# Minibinder mutations against a Bacteroidota HEAT repeat domain-containing protein

Target sequence: MKTINQIIKELIPPADYQHRNGFSNEHLVLNLTDQDKREVEKRLIEMLETKDDELIGETLAILKSTDSLTSLNKRLNSAKSATSKIIWASYINEVKGGDTEMKDLALKEFDNVKDKYSRITIFHYLSQFQDSRIKEKIRSYIDHSDYLTAYNARTALGIDTQEIVTRERNKDKNWWEFWKK

Starting binder: MTAKEFVELVRKQFPDALRNLPEMQEIAEKEGKLDELFDKVLKAAIDAGIPTQKVLDAIRKFKEEKQ

Predicted starting complex, target first:
Amino acid sequence: MKTINQIIKELIPPADYQHRNGFSNEHLVLNLTDQDKREVEKRLIEMLETKDDELIGETLAILKSTDSLTSLNKRLNSAKSATSKIIWASYINEVKGGDTEMKDLALKEFDNVKDKYSRITIFHYLSQFQDSRIKEKIRSYIDHSDYLTAYNARTALGIDTQEIVTRERNKDKNWWEFWKK
Amino acid sequence: MTAKEFVELVRKQFPDALRNLPEMQEIAEKEGKLDELFDKVLKAAIDAGIPTQKVLDAIRKFKEEKQ
């Protein structure tokens, strides 16, 4: 039998690449008893007061934690980038089962994301709003000339990627030779 | 570390590219090839069936820490 502290350590590992690369906790959360879910929820809300950690927000969203909404909104309001605002808004939207204000915010902030990698990153979060206006913006990227942009837009919308993956593999068979002397 | 050594590190670590991303980022930053590294790691993740979202989240956090 695991203590609550042991459960929390499994759900929220240390915030570094070694512990978080490839990490997912959804299956761990969904397998908790109702009693453990309530205890975990309470502890995660307390942790969010001092830790600006998106994994805590994601975990509270999986739990559908309405008690966390005050803490989640605080993190949204203190977010410094359009990307972070979209991410925290997605957690709030999930907890509420859809929220018009969060959808409007995400749609507006999408225009403020300038960096290629940030733009690609948010496709996943943007798709979670299940909003037709947001989906149409993502759809405008599915045939983008940049392979990674098109791939991630298609993935976010559940559109087949095989054609563009195959085409890209044929273009760049020896990409590691870019470092040759 | 030389460019040749860097390529061999990436090649060896394709299945584990996410775990080695901070080390690769430091080397590519010194070589002025950081965006090329990010593109190659993301393409390797696709080819290995690793979700690109985890690599993208790591890249975003790295860029935020360097500001």
């Amino acid at each position: 039998m695991k203590t609550i502290n042991q459960i929390i350590k499994e759900l929220i590992p240390p915030a570094d690449y070694q512990h978080r690369n490839g990490f997912s906790n959804e299956h761990l959360v969904l397998n908790l008893t109702d009693q453990d879910k309530r205890e975990v929820e309470k502890r995660l809300i307390e942790m969010l007061e001092t830790k600006d950690d998106e994994l805590i927000g994601e975990t509270l969203a999986i739990l559908k934690s309405t008690d966390s909404l005050t803490s989640l909104n605080k993190r949204l309001n203190s977010a410094k980038s359009a990307t972070s605002k979209i991410i925290w808004a997605s957690y709030i939207n999930e907890v509420k089962g859809g929220d018009t204000e969060m959808k409007d915010l995400a749609l507006k902030e999408f225009d403020n994301v300038k960096d290629k990698y940030s733009r690609i990153t948010i496709f996943h979060y943007l798709s979670q709003f299940q909003d037709s206006r947001i989906k149409e913006k993502i759809r405008s990227y599915i045939d983008h000339s940049d392979y990674l942009t098109a791939y991630n837009a298609r993935t976010a919308l559940g559109i087949d990627t095989q054609e563009i993956v195959t085409r890209e593999r044929n273009k760049d068979k020896n990409w590691w030779e870019f470092w040759k002397k | 570390m030389t460019a040749k050594e860097f390529v061999e590190l990436v090649r060896k670590q394709f299945p584990d590219a996410l775990r080695n991303l901070p080390e690769m980022q430091e080397i590519a930053e010194k070589e002025g090839k950081l965006d090329e590294l990010f593109d190659k790691v993301l393409k390797a993740a696709i080819d290995a069936g690793i979700p690109t979202q985890k690599v993208l989240d790591a890249i975003r956090k790295f860029k935020e820490e360097k500001q």

All structures and binding effects here are computed, and confirming them would take experiments.

## F14Y and E36L

With F14Y and E36L, predicted binding is essentially unchanged. Neither position originally holds a steady contact with the target. The binder's loop residue Y14 now grazes target N21, and L36 in helix 3 lies against target F178, but these additions bring no evident benefit. The starting binder remains the working design.

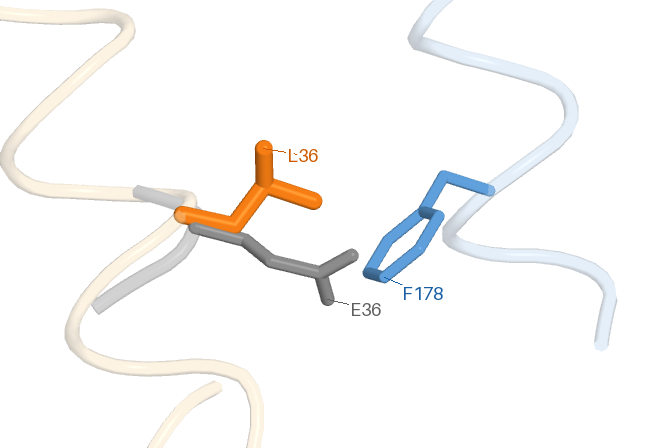
E36L beside target F178, with the old side chain in gray, the new one in orange and target residues in blue. The close-ups each come from a single predicted structure, whose polar contacts are dashed; only those that persist from model to model count as bonds in the text.

## D39N and K43P

The predicted effect of D39N with K43P is strongly negative. In helix 3 of the working design, D39 forms a salt bridge with target K116, hydrogen-bonds to Y117 and touches L148, while K43 lies along target Y147 and pairs with E168. The mutant cannot be placed reliably on the target. Both charges are gone and proline tends to break helices, so either mutation could be responsible.

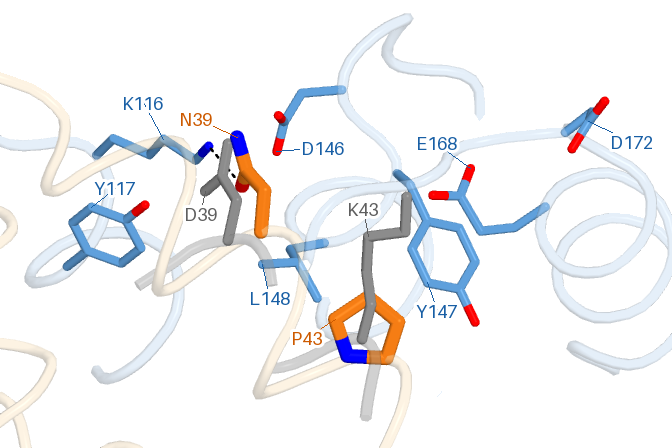
K43P and D39N near target K116, Y117, Y147, L148 and E168.

## F14L and P22T

Combining F14L and P22T makes no appreciable difference to predicted binding. The binder shifts, but neither the loop position nor the helix 2 position engages the target steadily before or after. The pair is not kept.

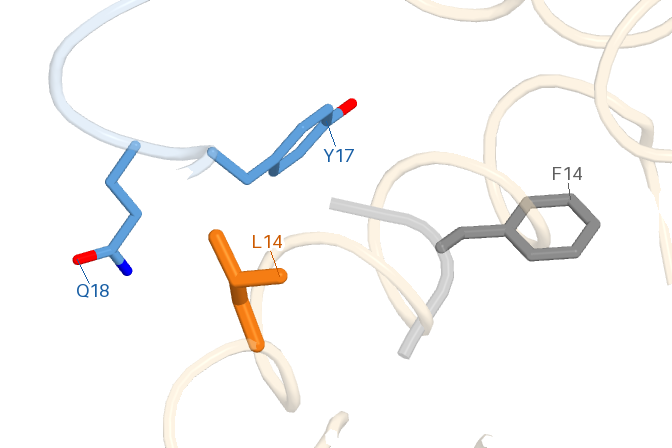
F14L near target Y17 and Q18, with the old binder superposed on the new pose.

## R19E and I46L

The R19E/I46L mutant is expected to be a weaker binder and is dropped. Binder position 19, in helix 2, has no steady target contact with either charge. In helix 3, L46 meets target Y147 and Y151 as isoleucine does, but the pose moves and binder L56 loses target T121. Leucine's different branching may seat the helix less well, although the charge reversal could also contribute.

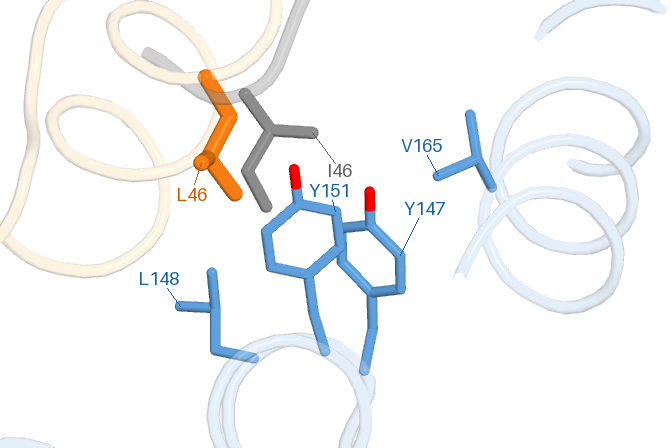
I46L among target Y147, L148, Y151 and V165.

## A3I and F6L

A3I with F6L has a roughly neutral predicted effect. Both helix 1 positions give up their contact with target W179 as the binder repositions, which suggests that this contact is dispensable. The working design stays the same.

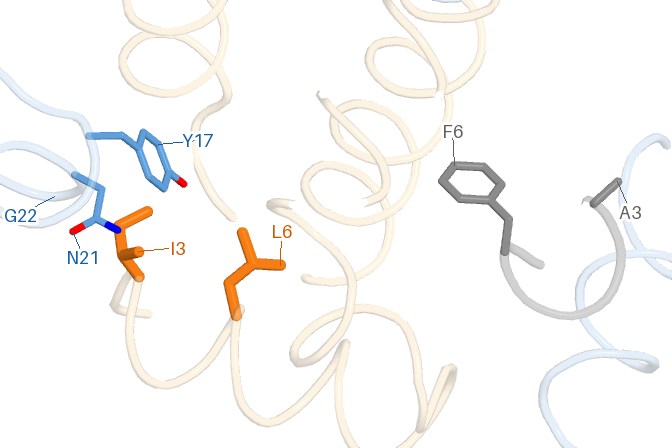
F6L and A3I with target Y17, N21 and G22, the old binder overlaid on the new pose.

## F6L and F14H

Pairing F6L with F14H leaves predicted binding about where it is. Binder position 6 again loses target W179, and H14 finds no steady partner. In the shifted pose, binder N20, M24 and K63 reach target W176, W179 and Y117, respectively, with no net gain. This mutant is set aside.

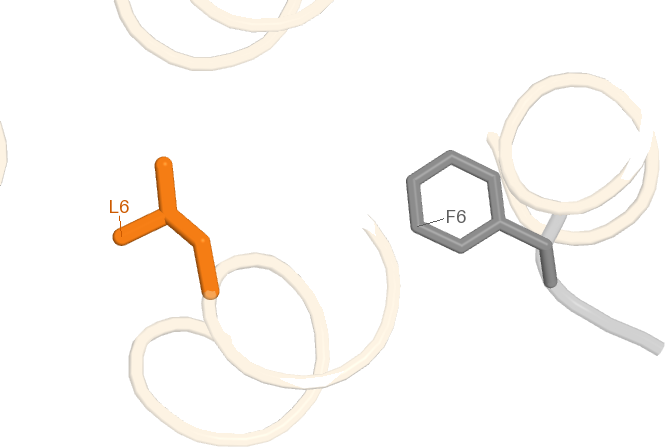
F6L with the old binder superposed on the new pose and no target residue close enough to draw.

## Q25W and I46W

Q25W and I46W together are expected to give a much weaker binder, and no dependable bound arrangement emerges. Binder Q25 in helix 2 has no steady target contact to lose, whereas I46 fits against target Y147 and Y151. Tryptophan may be too bulky there, though an effect of W25 cannot be excluded. Neither is retained.

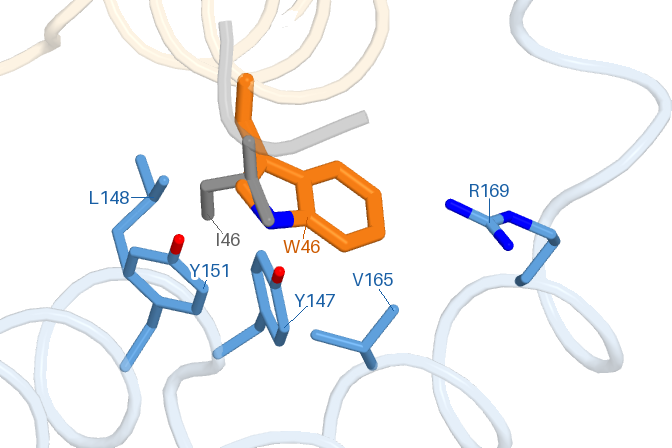
I46W with target Y147, L148, Y151, V165 and R169.

## L18M, E36K and L56F

For L18M, E36K and L56F, the predicted effect is negative, so the working design stands. Binder M18 gains a contact with target Y17, K36 has no steady partner, and binder K54 picks up a salt bridge to target E58. In helix 4, L56 rests on target I120 and T121, while F56 keeps I120 but trades T121 for N152. The ring may fit this spot less well than leucine, but it is only one of three changes.

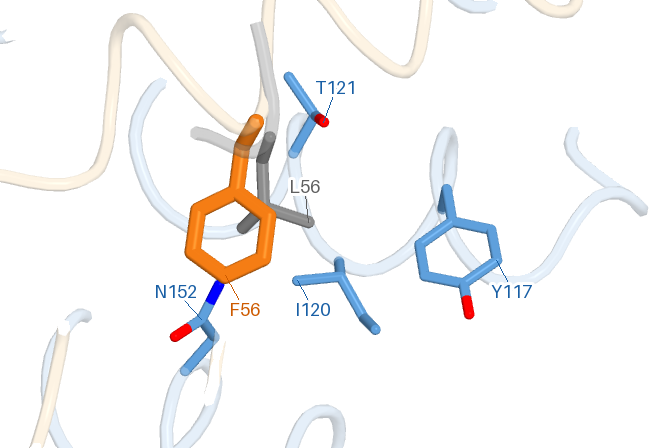
L56F near target Y117, I120, T121 and N152.

## Q25M and R60Y

The Q25M/R60Y mutant is expected to be a stronger binder and becomes the working design. In helix 4, R60 forms a salt bridge with target E54, whereas Y60 lies against target T83 and I87. Covering these side chains with an aromatic ring plausibly outweighs the lost charge pair. M25 makes no steady target contact but could act indirectly, since the pose shifts and binder M24 and L37 reach target W179.

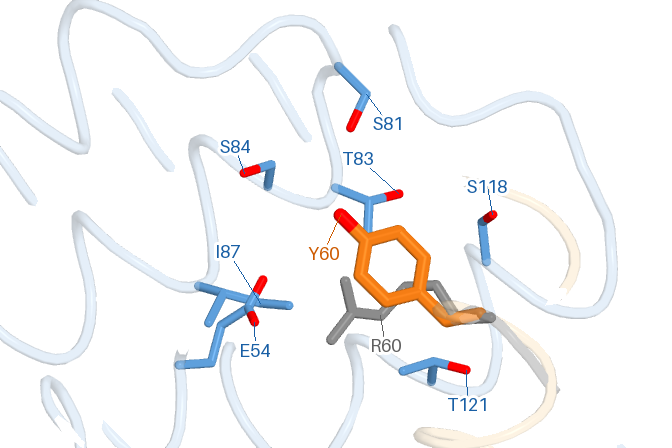
R60Y with target E54, T83, S84 and I87.

## A44R and I46A

Adding A44R and I46A has a negative predicted effect, and both are discarded. In helix 3, R44 touches target W175 and W176 as alanine does. A46 still meets target Y147 and Y151 but no longer reaches V165, so it may underfill the site. Contacts also rearrange around target W175, F178 and W179, and binder K63 loses its salt bridge to target D115.

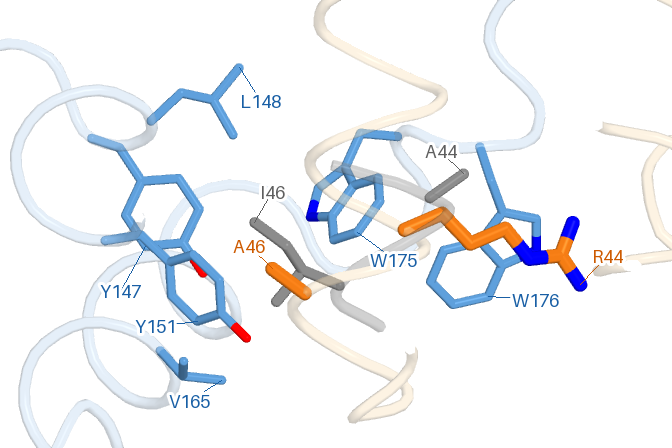
I46A and A44R with target Y147, Y151, V165, W175 and W176.

## P22W and K54D

The predicted effect of P22W with K54D is positive, and both join the working design. In helix 4, K54 only brushes the target loop at R20, N21 and G22, while D54 hydrogen-bonds to the G22 backbone. A short carboxylate suits an exposed backbone NH. Binder W22 has no steady target contact, though replacing proline might stabilize helix 2, so the credit cannot be assigned. The gain comes despite binder K40 and I46 losing target W175 and V165, respectively.

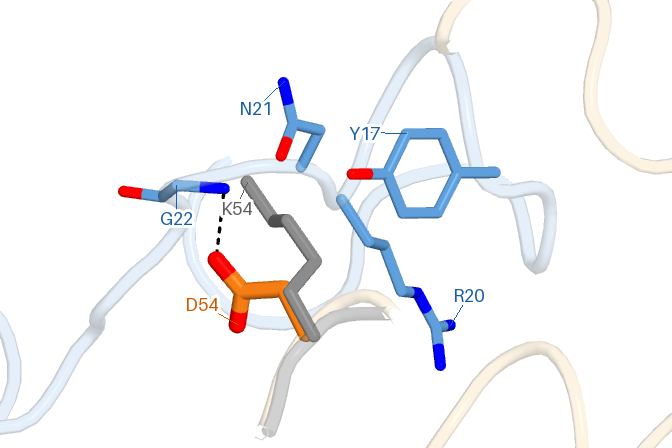
K54D beside target Y17, R20, N21 and G22.

## L18R and L21I

With L18R and L21I, the design is expected to be a far weaker binder, and the pair is rejected. Both helix 2 leucines lean on target Y17. I21 preserves that contact, but R18 does not. As the pose moves, binder D54 loses its hydrogen bond to target G22 and Y60 loses its contacts with target S84. A charge replacing a nonpolar side chain may unsettle this face, although L21I could share the blame.

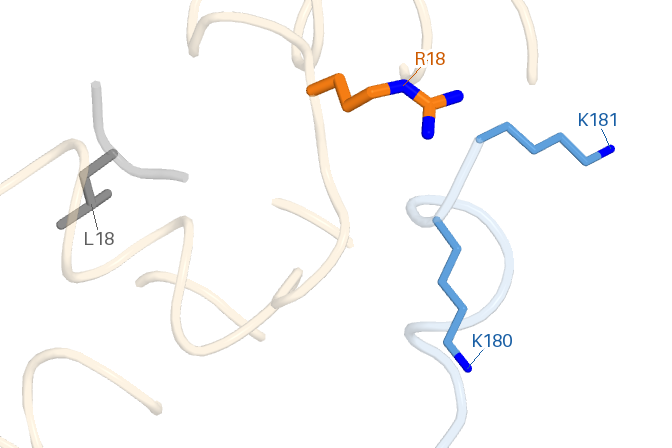
L18R near target K180 and K181, with the old binder overlaid on the new pose.

## F14H and D57N

Predicted binding holds about level with F14H and D57N. The binder's H14 skims target N21, and N57 in helix 4 keeps aspartate's hydrogen bond to target Y125, so that bond appears not to need a charge. Binder D54 loses its bond to target G22. The working design is unchanged.

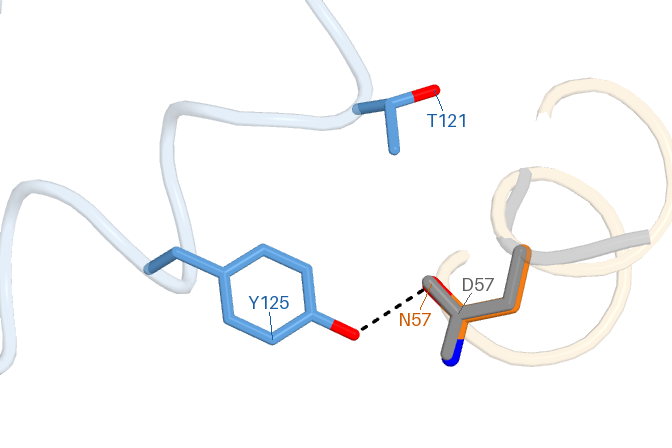
D57N next to target T121 and Y125.

## F6L, F14H and D57N

Together, F6L, F14H and D57N are expected to make a stronger binder, and all three are carried forward. Binder N57 still bonds to target Y125, and positions 6 and 14 have no steady target contacts. The pose shifts, bringing binder L18 against target R20 and F23, and binder D54 against F23. Binder L21 leaves target Y17, and the D54 bond to target G22 disappears.

Only F6L separates this mutant from the preceding one, yet earlier mutants containing it are neutral. Its benefit seems to depend on the surrounding sequence, perhaps through repacking within the binder.

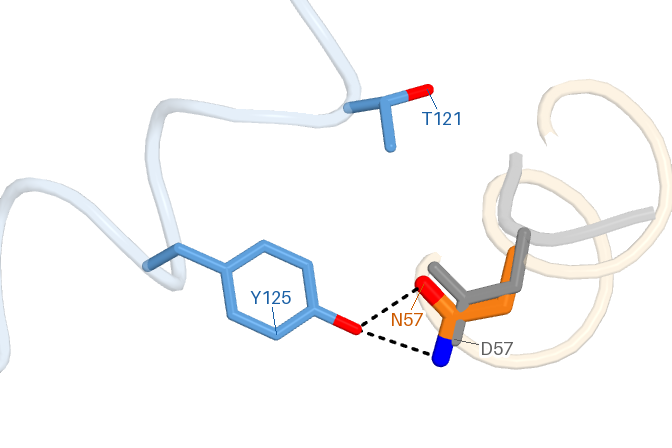
D57N with target T121 and Y125.

## I46A and Y60R

I46A combined with Y60R has a negative predicted effect and is not adopted. In the working design, Y60 hydrogen-bonds to target E54 and S84 and also lies against T83 and I87. Arginine offers only the E54 salt bridge. Binder A46 retains target Y147 and Y151, and D47 gains a backbone hydrogen bond with target R169, but binder L18, D35 and E64 each lose a contact. The result fits a preference for tyrosine at 60, though I46A also appears in an earlier mutant predicted to be weaker.

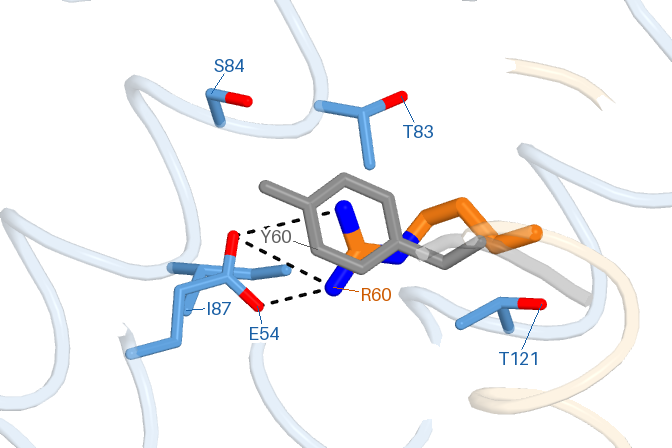
Y60R with target E54, T83, S84, I87 and T121.

## D39L and Q53S

A much weaker binder is expected from D39L with Q53S, and neither is kept. The mutant has no trustworthy docked position. Leucine cannot reproduce the polar bonds from binder D39 to target K116 and Y117. Serine is probably too short to replace Q53, which reaches from helix 4 to bond with the target's T121 backbone and touch H124. Either loss could account for the result.

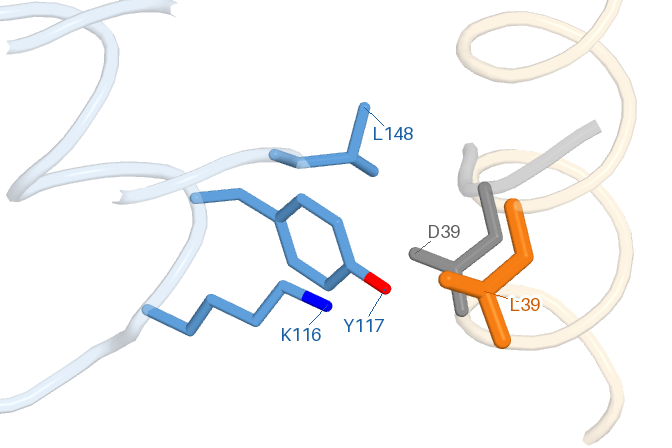
D39L near target K116, Y117 and L148, with the mutant laid onto the earlier design's pose.

## Final design and target preferences

The best design carries F6L, F14H, P22W, Q25M, K54D, D57N and R60Y. Its interface is modelled with confidence, and it is expected to be a far stronger binder than the starting sequence.

Final binder: MTAKELVELVRKQHPDALRNLWEMMEIAEKEGKLDELFDKVLKAAIDAGIPTQDVLNAIYKFKEEKQ

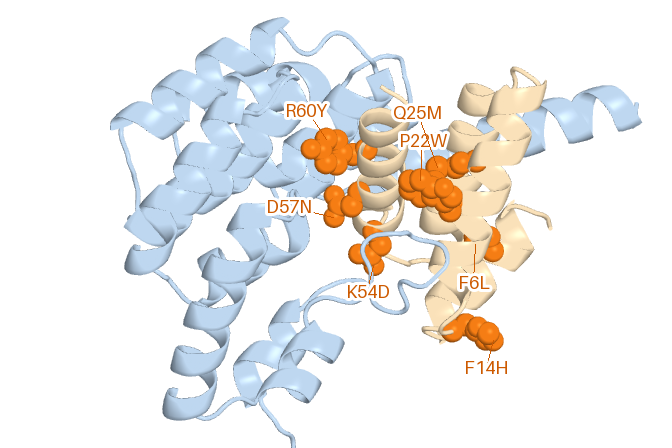
The final complex, with the target in pale blue, the binder in pale orange and side chains that differ from the start as orange spheres.

The predictions favor an interface carried by binder helices 3 and 4. In helix 3, nonpolar F38 and L42 cover target Y117, and a medium-sized, branched I46 meets target Y147 and Y151. Acidic D39 and D47 pair with target K116 and R169, while the long K43 side chain lies along target Y147.

In helix 4, the models favor leucine at 56 against target I120 and T121, and tyrosine at 60, offering both a ring and a hydroxyl to the patch around target S84. Polar T52, Q53 and N57 bond to target N152, T121 and Y125, respectively, while basic K61 and K63 pair with target E54 and D115. At the edge, binder V10, L18 and D54 gather around target F23.

The predictions argue against replacing binder D39 or Q53, putting proline at 43, reshaping I46, enlarging L56 or placing arginine at 18. Each of these warnings comes from mutants with several changes, so none is established for a single mutation.